The target is a DUF7768 domain-containing protein from Clostridia.

Target sequence: MKLVYICSPLRGEPEKNIAKANEYAREEAMKGNCAIAPHCVFTQFLNDEVPDERWLGQEMGKALLCRCDELLVCGSIISEGMREEIKIAYENGITVLGRDLSIADIEDAVFGETEQCCEMV

Starting minibinder: MMMEEVARLFLELRRRARARGLEARMMQVGNMLLFKARKGGRKIQLIYVDGIVRAFLMTDREKIVRYLYTLEEVAAEVEDFFNSQ

Modelled complex:
């Protein structure tokens, strides 16, 4: 059974975004995957409005992601928090998949193509 | 390994992959360089950070990680990928 990290937005419309994250996790579970939606889990006991607890939630999410088999990018918008999770997934060799966006669109949103690194540094 | 040297190598490896008809892409964000190439169901992904390249060799069944410390090691690993079945 694959462990799948649900990567989705939270900020802006947190109640709506948590409900969507639950739906994304349900879809993966019905496929036979072990789905985890951090926004649905961590917000049960951490207050995202308290800075120290937001930071702790981000660190907990990173620790969890690094143990997952896949990161599933959900929705059509990639938030700054999602960008960071996707970069971490690539850095750690976690397979990145898109539910709604193609992998090319995800990579274009998170990374840039470069012809020569020295000119960008 | 210096970031500039690695970037030049990744660009050359992308060119070699494409000359072979393989999908390949080079990407960057901040101080991280990424090269990836795909051959059928097999994928290689290289991540450069702070002088070290991590190579992930992936299929639908397994993932192998290697740590590469020289440009020669990086080039050899990617060429082995291009030439393997």
């Amino acid at each position: 059974m694959k462990l799948v990290y649900i990567c989705s937005p939270l900020r802006g419309e947190p109640e709506k975004n948590i409900a969507k994250a639950n739906e994304y996790a349900r879809e993966e579970a019905m496929k036979g995957n072990c789905a985890i939606a951090p926004h649905c889990v961590f917000t049960q006991f951490l207050n995202d409005e308290v800075p120290d607890e937001r930071w702790l939630g981000q660190e907990m999410g990173k620790a969890l992601l690094c143990r997952c088999d896949e990161l599933l990018v959900c929705g059509s918008i990639i938030s700054e928090g999602m960008r960071e999770e996707i970069k971490i997934a690539y850095e750690n060799g976690i397979t990145v998949l898109g539910r709604d966006l193609s992998i090319a669109d995800i990579e274009d949103a998170v990374f840039g193509e470069t012809e020569q690194c020295c000119e960008m540094v | 390994m210096m970031m500039e040297e690695v970037a030049r190598l990744f660009l050359e490896l992308r060119r070699r992959a494409r000359a072979r008809g393989l999908e390949a892409r080079m990407m960057q964000v901040g101080n991280m360089l990424l090269f990836k190439a795909r051959k059928g169901g097999r994928k290689i992904q290289l991540i450069y950070v702070d002088g070290i390249v991590r190579a992930f060799l992936m299929t639908d069944r397994e993932k192998i990680v290697r740590y590469l410390y020289t440009l020669e090691e990086v080039a050899a690993e990617v060429e082995d990928f291009f030439n393997s079945q």

Every structure and every verdict on binding here comes from computation, with no experiment behind it.

## Trial 1: M26V

We begin on the binder's first strand with M26V, which is predicted to improve binding greatly. Methionine and valine both rest against target Thr114, and binder Leu11 now joins them. Valine's preference for strands may help settle this segment. We keep the change.

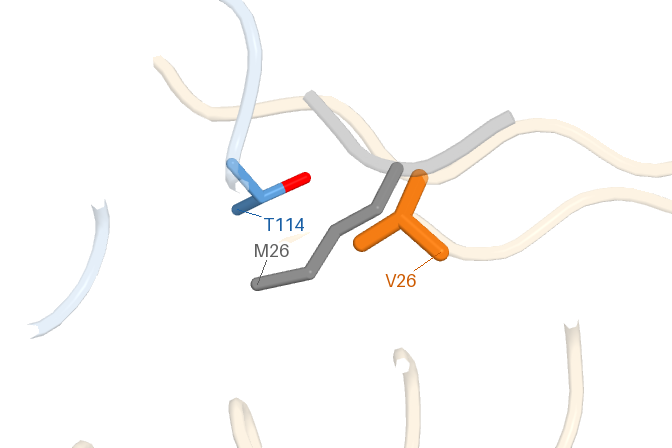
M26V beside target Thr114, with the old side chain in gray, the new one in orange and the target in blue. Only one of the repeated predictions is pictured each time, with dashes for its possible hydrogen bonds; the description keeps to bonds found in a majority of the models.

## Trial 2: F56S

With F56S, on the fourth strand, predicted binding is much weaker than for the best design so far. Phenylalanine covers target Glu91, Asn92 and Gly93, whereas serine holds no lasting contact. Binder Arg54 also loses its salt bridge to Glu91, so the ring may support its neighbors too.

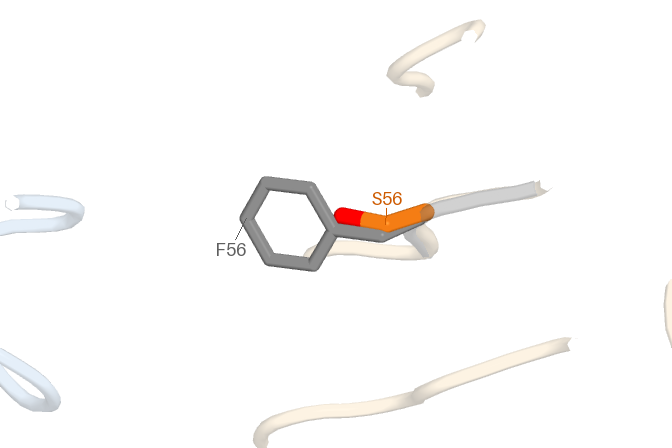
F56S, with the old binder superimposed on the new pose.

## Trial 3: I47K

On the third strand, I47K is predicted to impair binding severely. Isoleucine lies against target Tyr90 and Glu91, but the lysine variant cannot be placed reliably. Even with a glutamate nearby, a long, charged side chain probably fits this spot poorly.

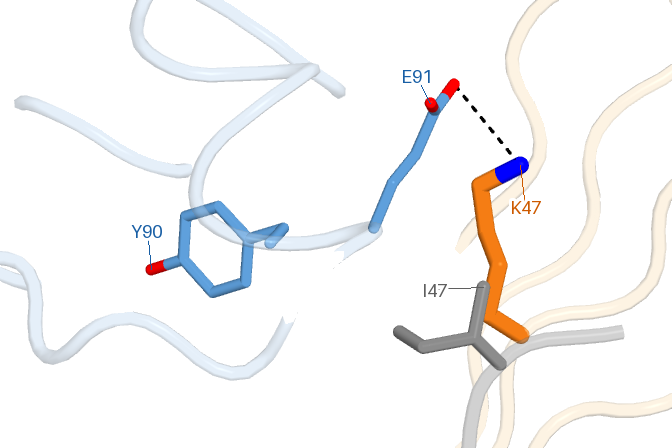
I47K with target Tyr90 and Glu91.

## Trial 4: V49H

Further along that strand, V49H weakens predicted binding. Valine only grazes target Glu91, and histidine makes a hydrogen bond to it. But binder Val26 parts from target Thr114, and binder Met32 from target Lys87, losses that may outweigh the new bond.

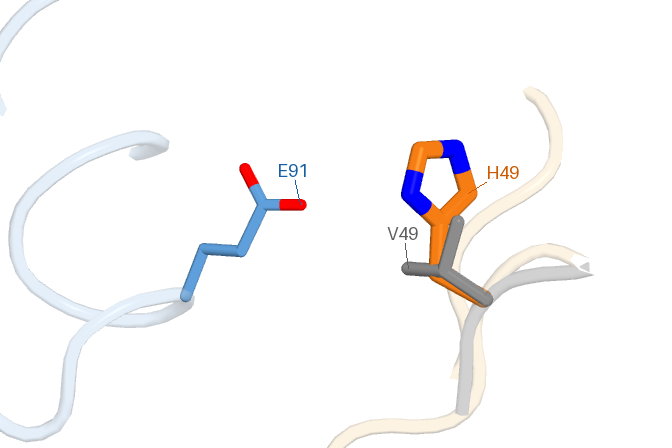
V49H next to target Glu91.

## Trial 5: R25Y

Predicted binding falls sharply with R25Y, on the first strand. Arginine forms salt bridges with target Glu107, Asp108 and Glu113. With tyrosine, no dependable pose emerges, plausibly because a neutral ring cannot balance that acidic cluster.

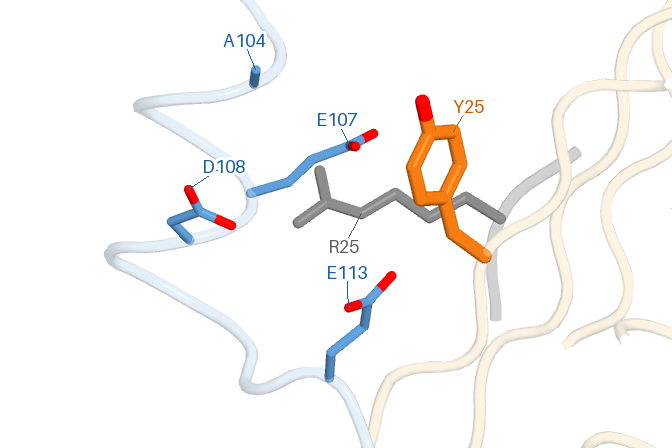
R25Y among target Ala104, Glu107, Asp108 and Glu113.

## Trial 6: F56P

F56P makes predicted binding far weaker. It removes the ring that lies over target Glu91, Asn92 and Gly93, and the binder's placement becomes uncertain. Proline also restricts the backbone and may distort the fourth strand.

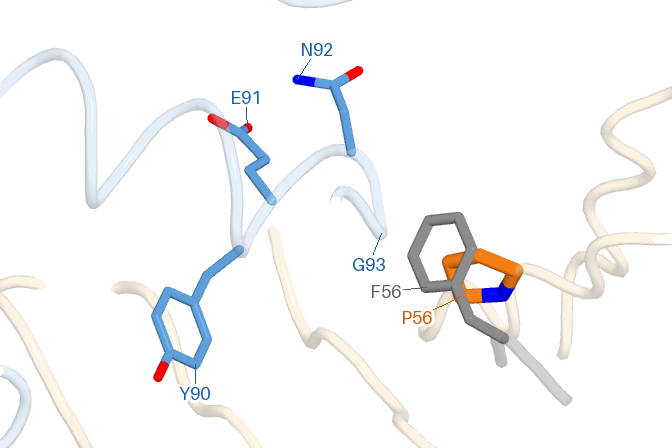
F56P overlaid on the earlier design's pose, with target Tyr90, Glu91, Asn92 and Gly93.

## Trial 7: F56Q

At the same position, F56Q is predicted to impair binding heavily. Glutamine keeps none of the ring's contacts, and binder Leu34 and Gln45 lose their packing and hydrogen bond, respectively, with target Tyr90. Gains elsewhere, including a backbone hydrogen bond from binder Val26 to target Thr114, apparently cannot compensate.

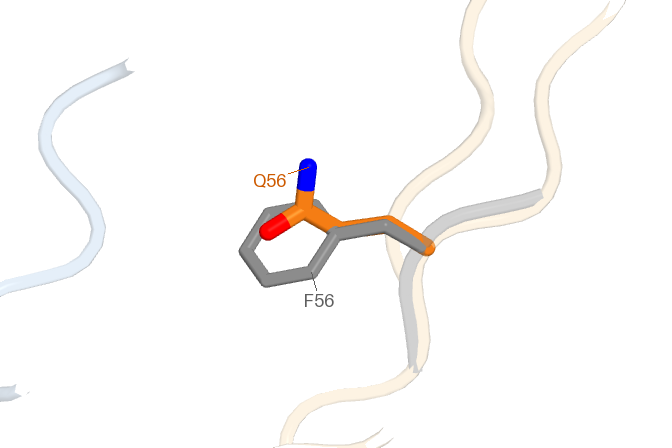
F56Q, with the old binder aligned to the new pose.

## Trial 8: F56T

F56T leaves predicted binding weaker, though less drastically. Threonine also makes no stable contact where phenylalanine did, and the same links to target Tyr90 disappear. Its branched shape suits strands, which may soften the loss. The binder keeps Phe56.

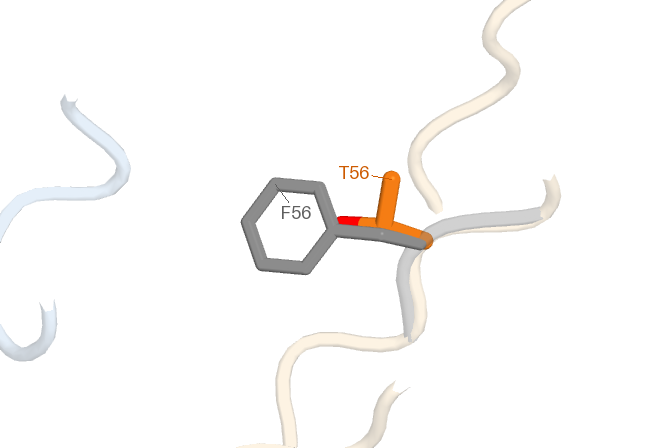
F56T, with the old binder placed over the new pose.

## Trial 9: A7M

In the binder's first helix, A7M is predicted to impair binding. Alanine brushes target Cys117, while the larger methionine finds no steady partner. Binder Arg14 loses its salt bridge to target Glu115, and binder Val26 leaves target Thr114, suggesting that the bulk displaces this stretch of the target.

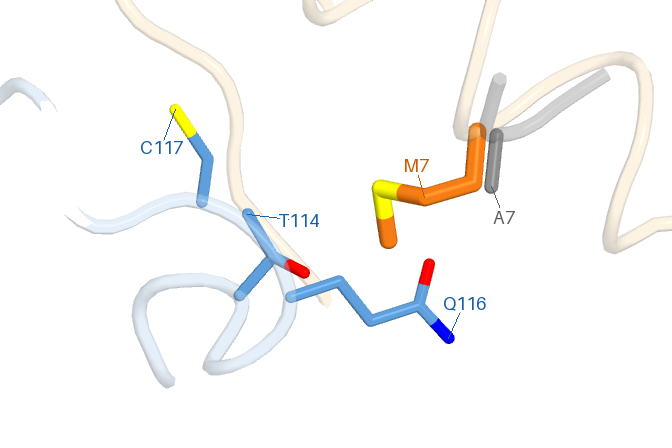
A7M near target Thr114, Gln116 and Cys117.

## Trial 10: Q28P

Back on the first strand, Q28P greatly weakens predicted binding. Glutamine touches target Thr114, and its backbone hydrogen-bonds to that of target Gly112. The proline variant has no trustworthy pose. Proline lacks a backbone amide hydrogen, so it probably disrupts this pairing.

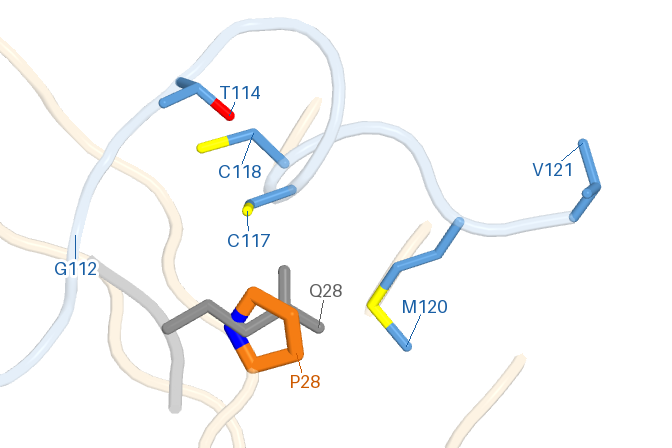
Q28P with nearby target residues, including Gly112, Thr114 and Cys117.

## Trial 11: E4R

E4R, early in the first helix, gives stronger predicted binding. Glutamate has no lasting contact, and arginine only just reaches target Val121, so the contacts explain little. Positive charge may simply suit the target's acidic tail. We carry E4R forward alongside M26V.

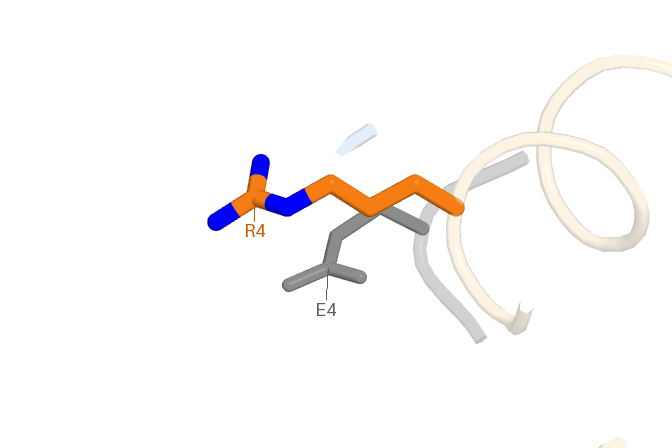
A close view of E4R on the binder.

## Trial 12: R54Y

R54Y, on the fourth strand, is predicted to impair binding greatly. Arginine lies against target Glu91, pairs with its charge and hydrogen-bonds to its backbone. Tyrosine leaves the complex without a convincing arrangement, presumably because it cannot supply that combination.

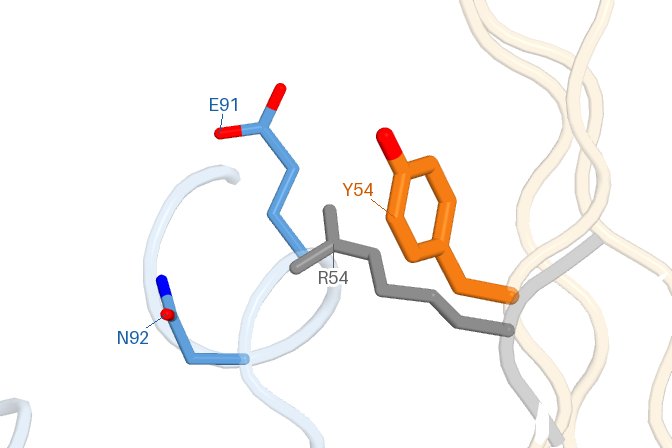
R54Y beside target Glu91 and Asn92.

## Trial 13: Q28R

With Q28R, predicted binding is essentially unchanged. In the model of the best design so far, glutamine merely skims target Phe111; arginine shows the backbone bond to target Gly112 that we saw earlier. Backbone geometry may matter more here than side-chain identity. Glutamine stays.

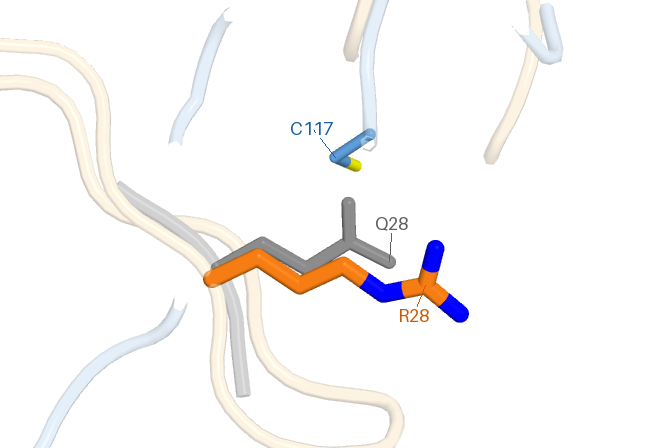
Q28R near target Cys117.

## Trial 14: L34F

On the second strand, L34F makes predicted binding much weaker. Leucine nestles against target Tyr90 and Phe111. Phenylalanine keeps both and also reaches target Glu91, but binder Arg54 loses its salt bridge and packing there. The larger ring seems to crowd out a more valuable interaction.

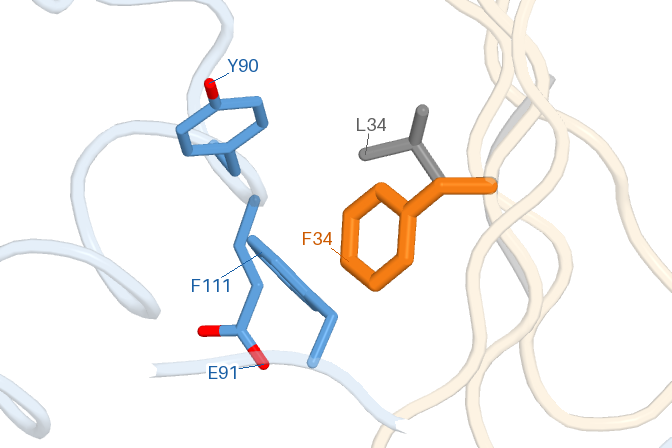
L34F with target Tyr90, Glu91 and Phe111.

## Trial 15: R25S

R25S is predicted to impair binding severely. Arginine here pairs with target Glu107 and Asp108, while the serine variant has no reliable placement. A small polar residue fares as poorly as tyrosine, which points to the missing charge.

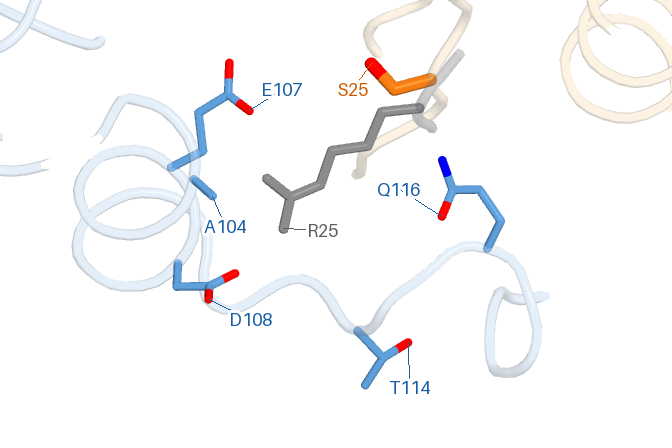
R25S with target Ala104, Glu107, Asp108, Thr114 and Gln116.

## Trial 16: V49K

V49K is predicted to improve binding. Valine's glancing contact with target Glu91 becomes a salt bridge. Recall that histidine reaches the same glutamate but sheds other contacts; flexible, positively charged lysine seems to get there without that cost. It joins the best design so far.

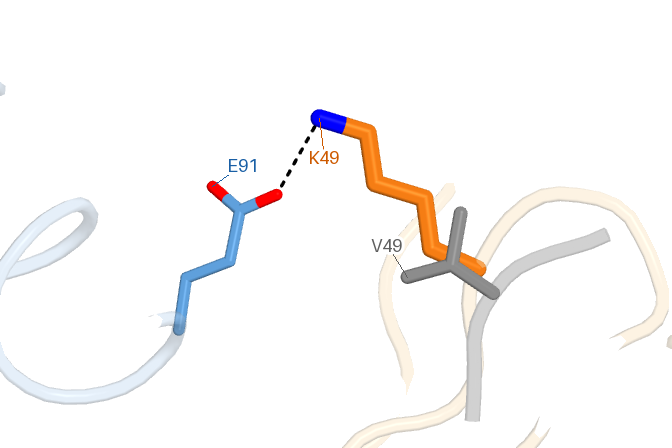
V49K beside target Glu91.

## Trial 17: I47V

Predicted binding grows stronger with I47V. Isoleucine touches target Tyr90 and Glu91; valine, one carbon smaller, retains only Glu91, while binder Met27 now meets Tyr90. Given the lysine result here, a compact hydrophobic residue may let the surroundings fit best. We keep the valine.

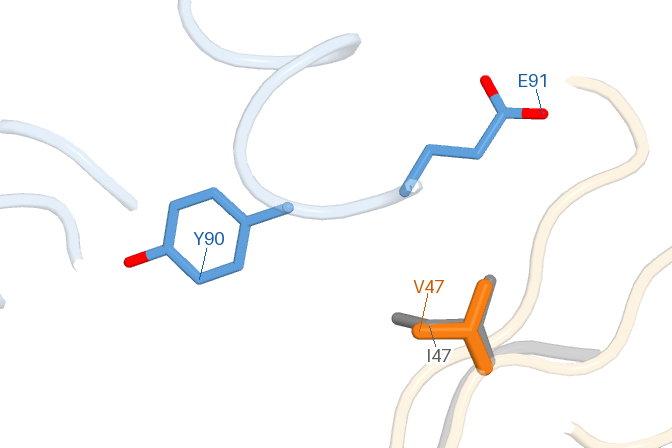
I47V with target Tyr90 and Glu91.

## Trial 18: R14K

In the first helix, R14K leaves predicted binding about the same. Arginine's salt bridge to target Glu115 disappears, and lysine makes no stable replacement. That bridge appears dispensable, perhaps because water competes for both charges. We stay with arginine.

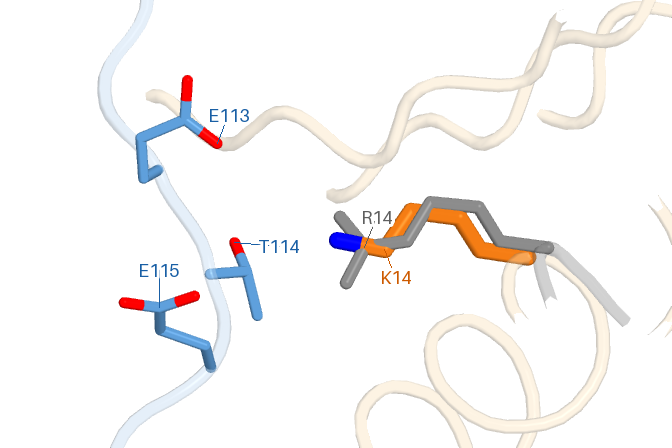
R14K near target Glu113, Thr114 and Glu115.

## Trial 19: R25G

R25G results in weaker predicted binding. Glycine has no side chain, and the salt bridges to target Glu107, Asp108 and Glu113 vanish. The contacts do not explain why the penalty is milder than for tyrosine or serine, though this binder also carries Val47 and Lys49.

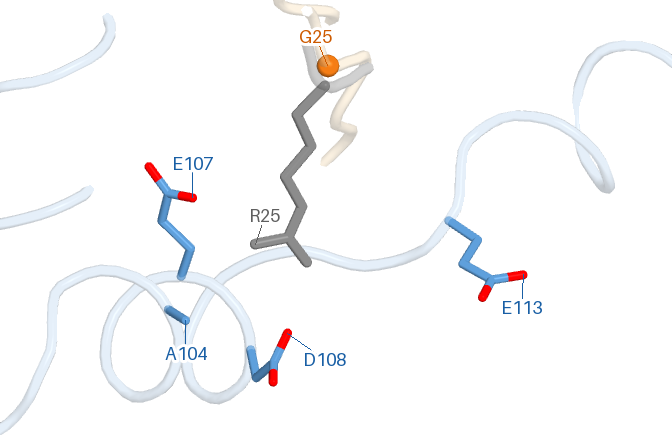
R25G among target Ala104, Glu107, Asp108 and Glu113.

## The overall picture

The best design combines E4R, M26V, I47V and V49K. Its predicted binding is far stronger than the starting design's, and its interface is modelled with confidence.

Final sequence: MMMREVARLFLELRRRARARGLEARVMQVGNMLLFKARKGGRKIQLVYKDGIVRAFLMTDREKIVRYLYTLEEVAAEVEDFFNSQ

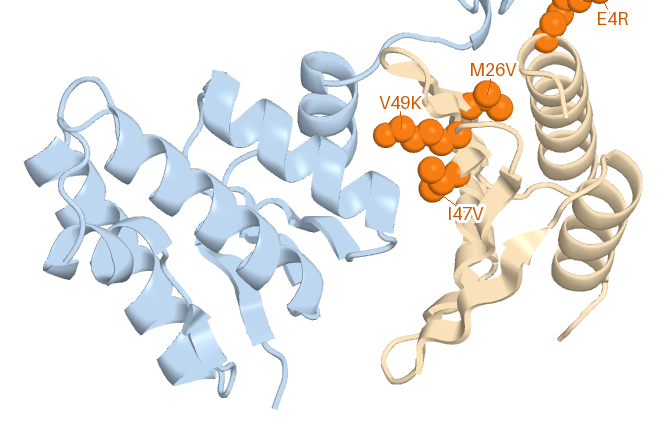
The final complex, with the target in pale blue, the binder in pale orange and the changed side chains as orange spheres.

So what does this target want? First, the predictions favor long, positive side chains facing its acidic patches: binder Arg25 at target Glu107, Asp108 and Glu113, and binder Lys49 and Arg54 at target Glu91. On the binder's helix, Arg4 helps for less certain reasons, while position 14 accepts either arginine or lysine.

Second, they favor hydrophobic residues of a particular size. The binder does best with valine at 26 and 47, leucine at 34 against target Tyr90 and Phe111, and phenylalanine at 56 over target Asn92 and Gly93. Binder position 28 takes glutamine or arginine, both of which allow backbone pairing with target Gly112.

In the binder, the predictions argue against proline at 28 or 56, neutral replacements for Arg25 or Arg54, polar replacements for Phe56, lysine at 47, histidine at 49, and extra bulk at 7 or 34.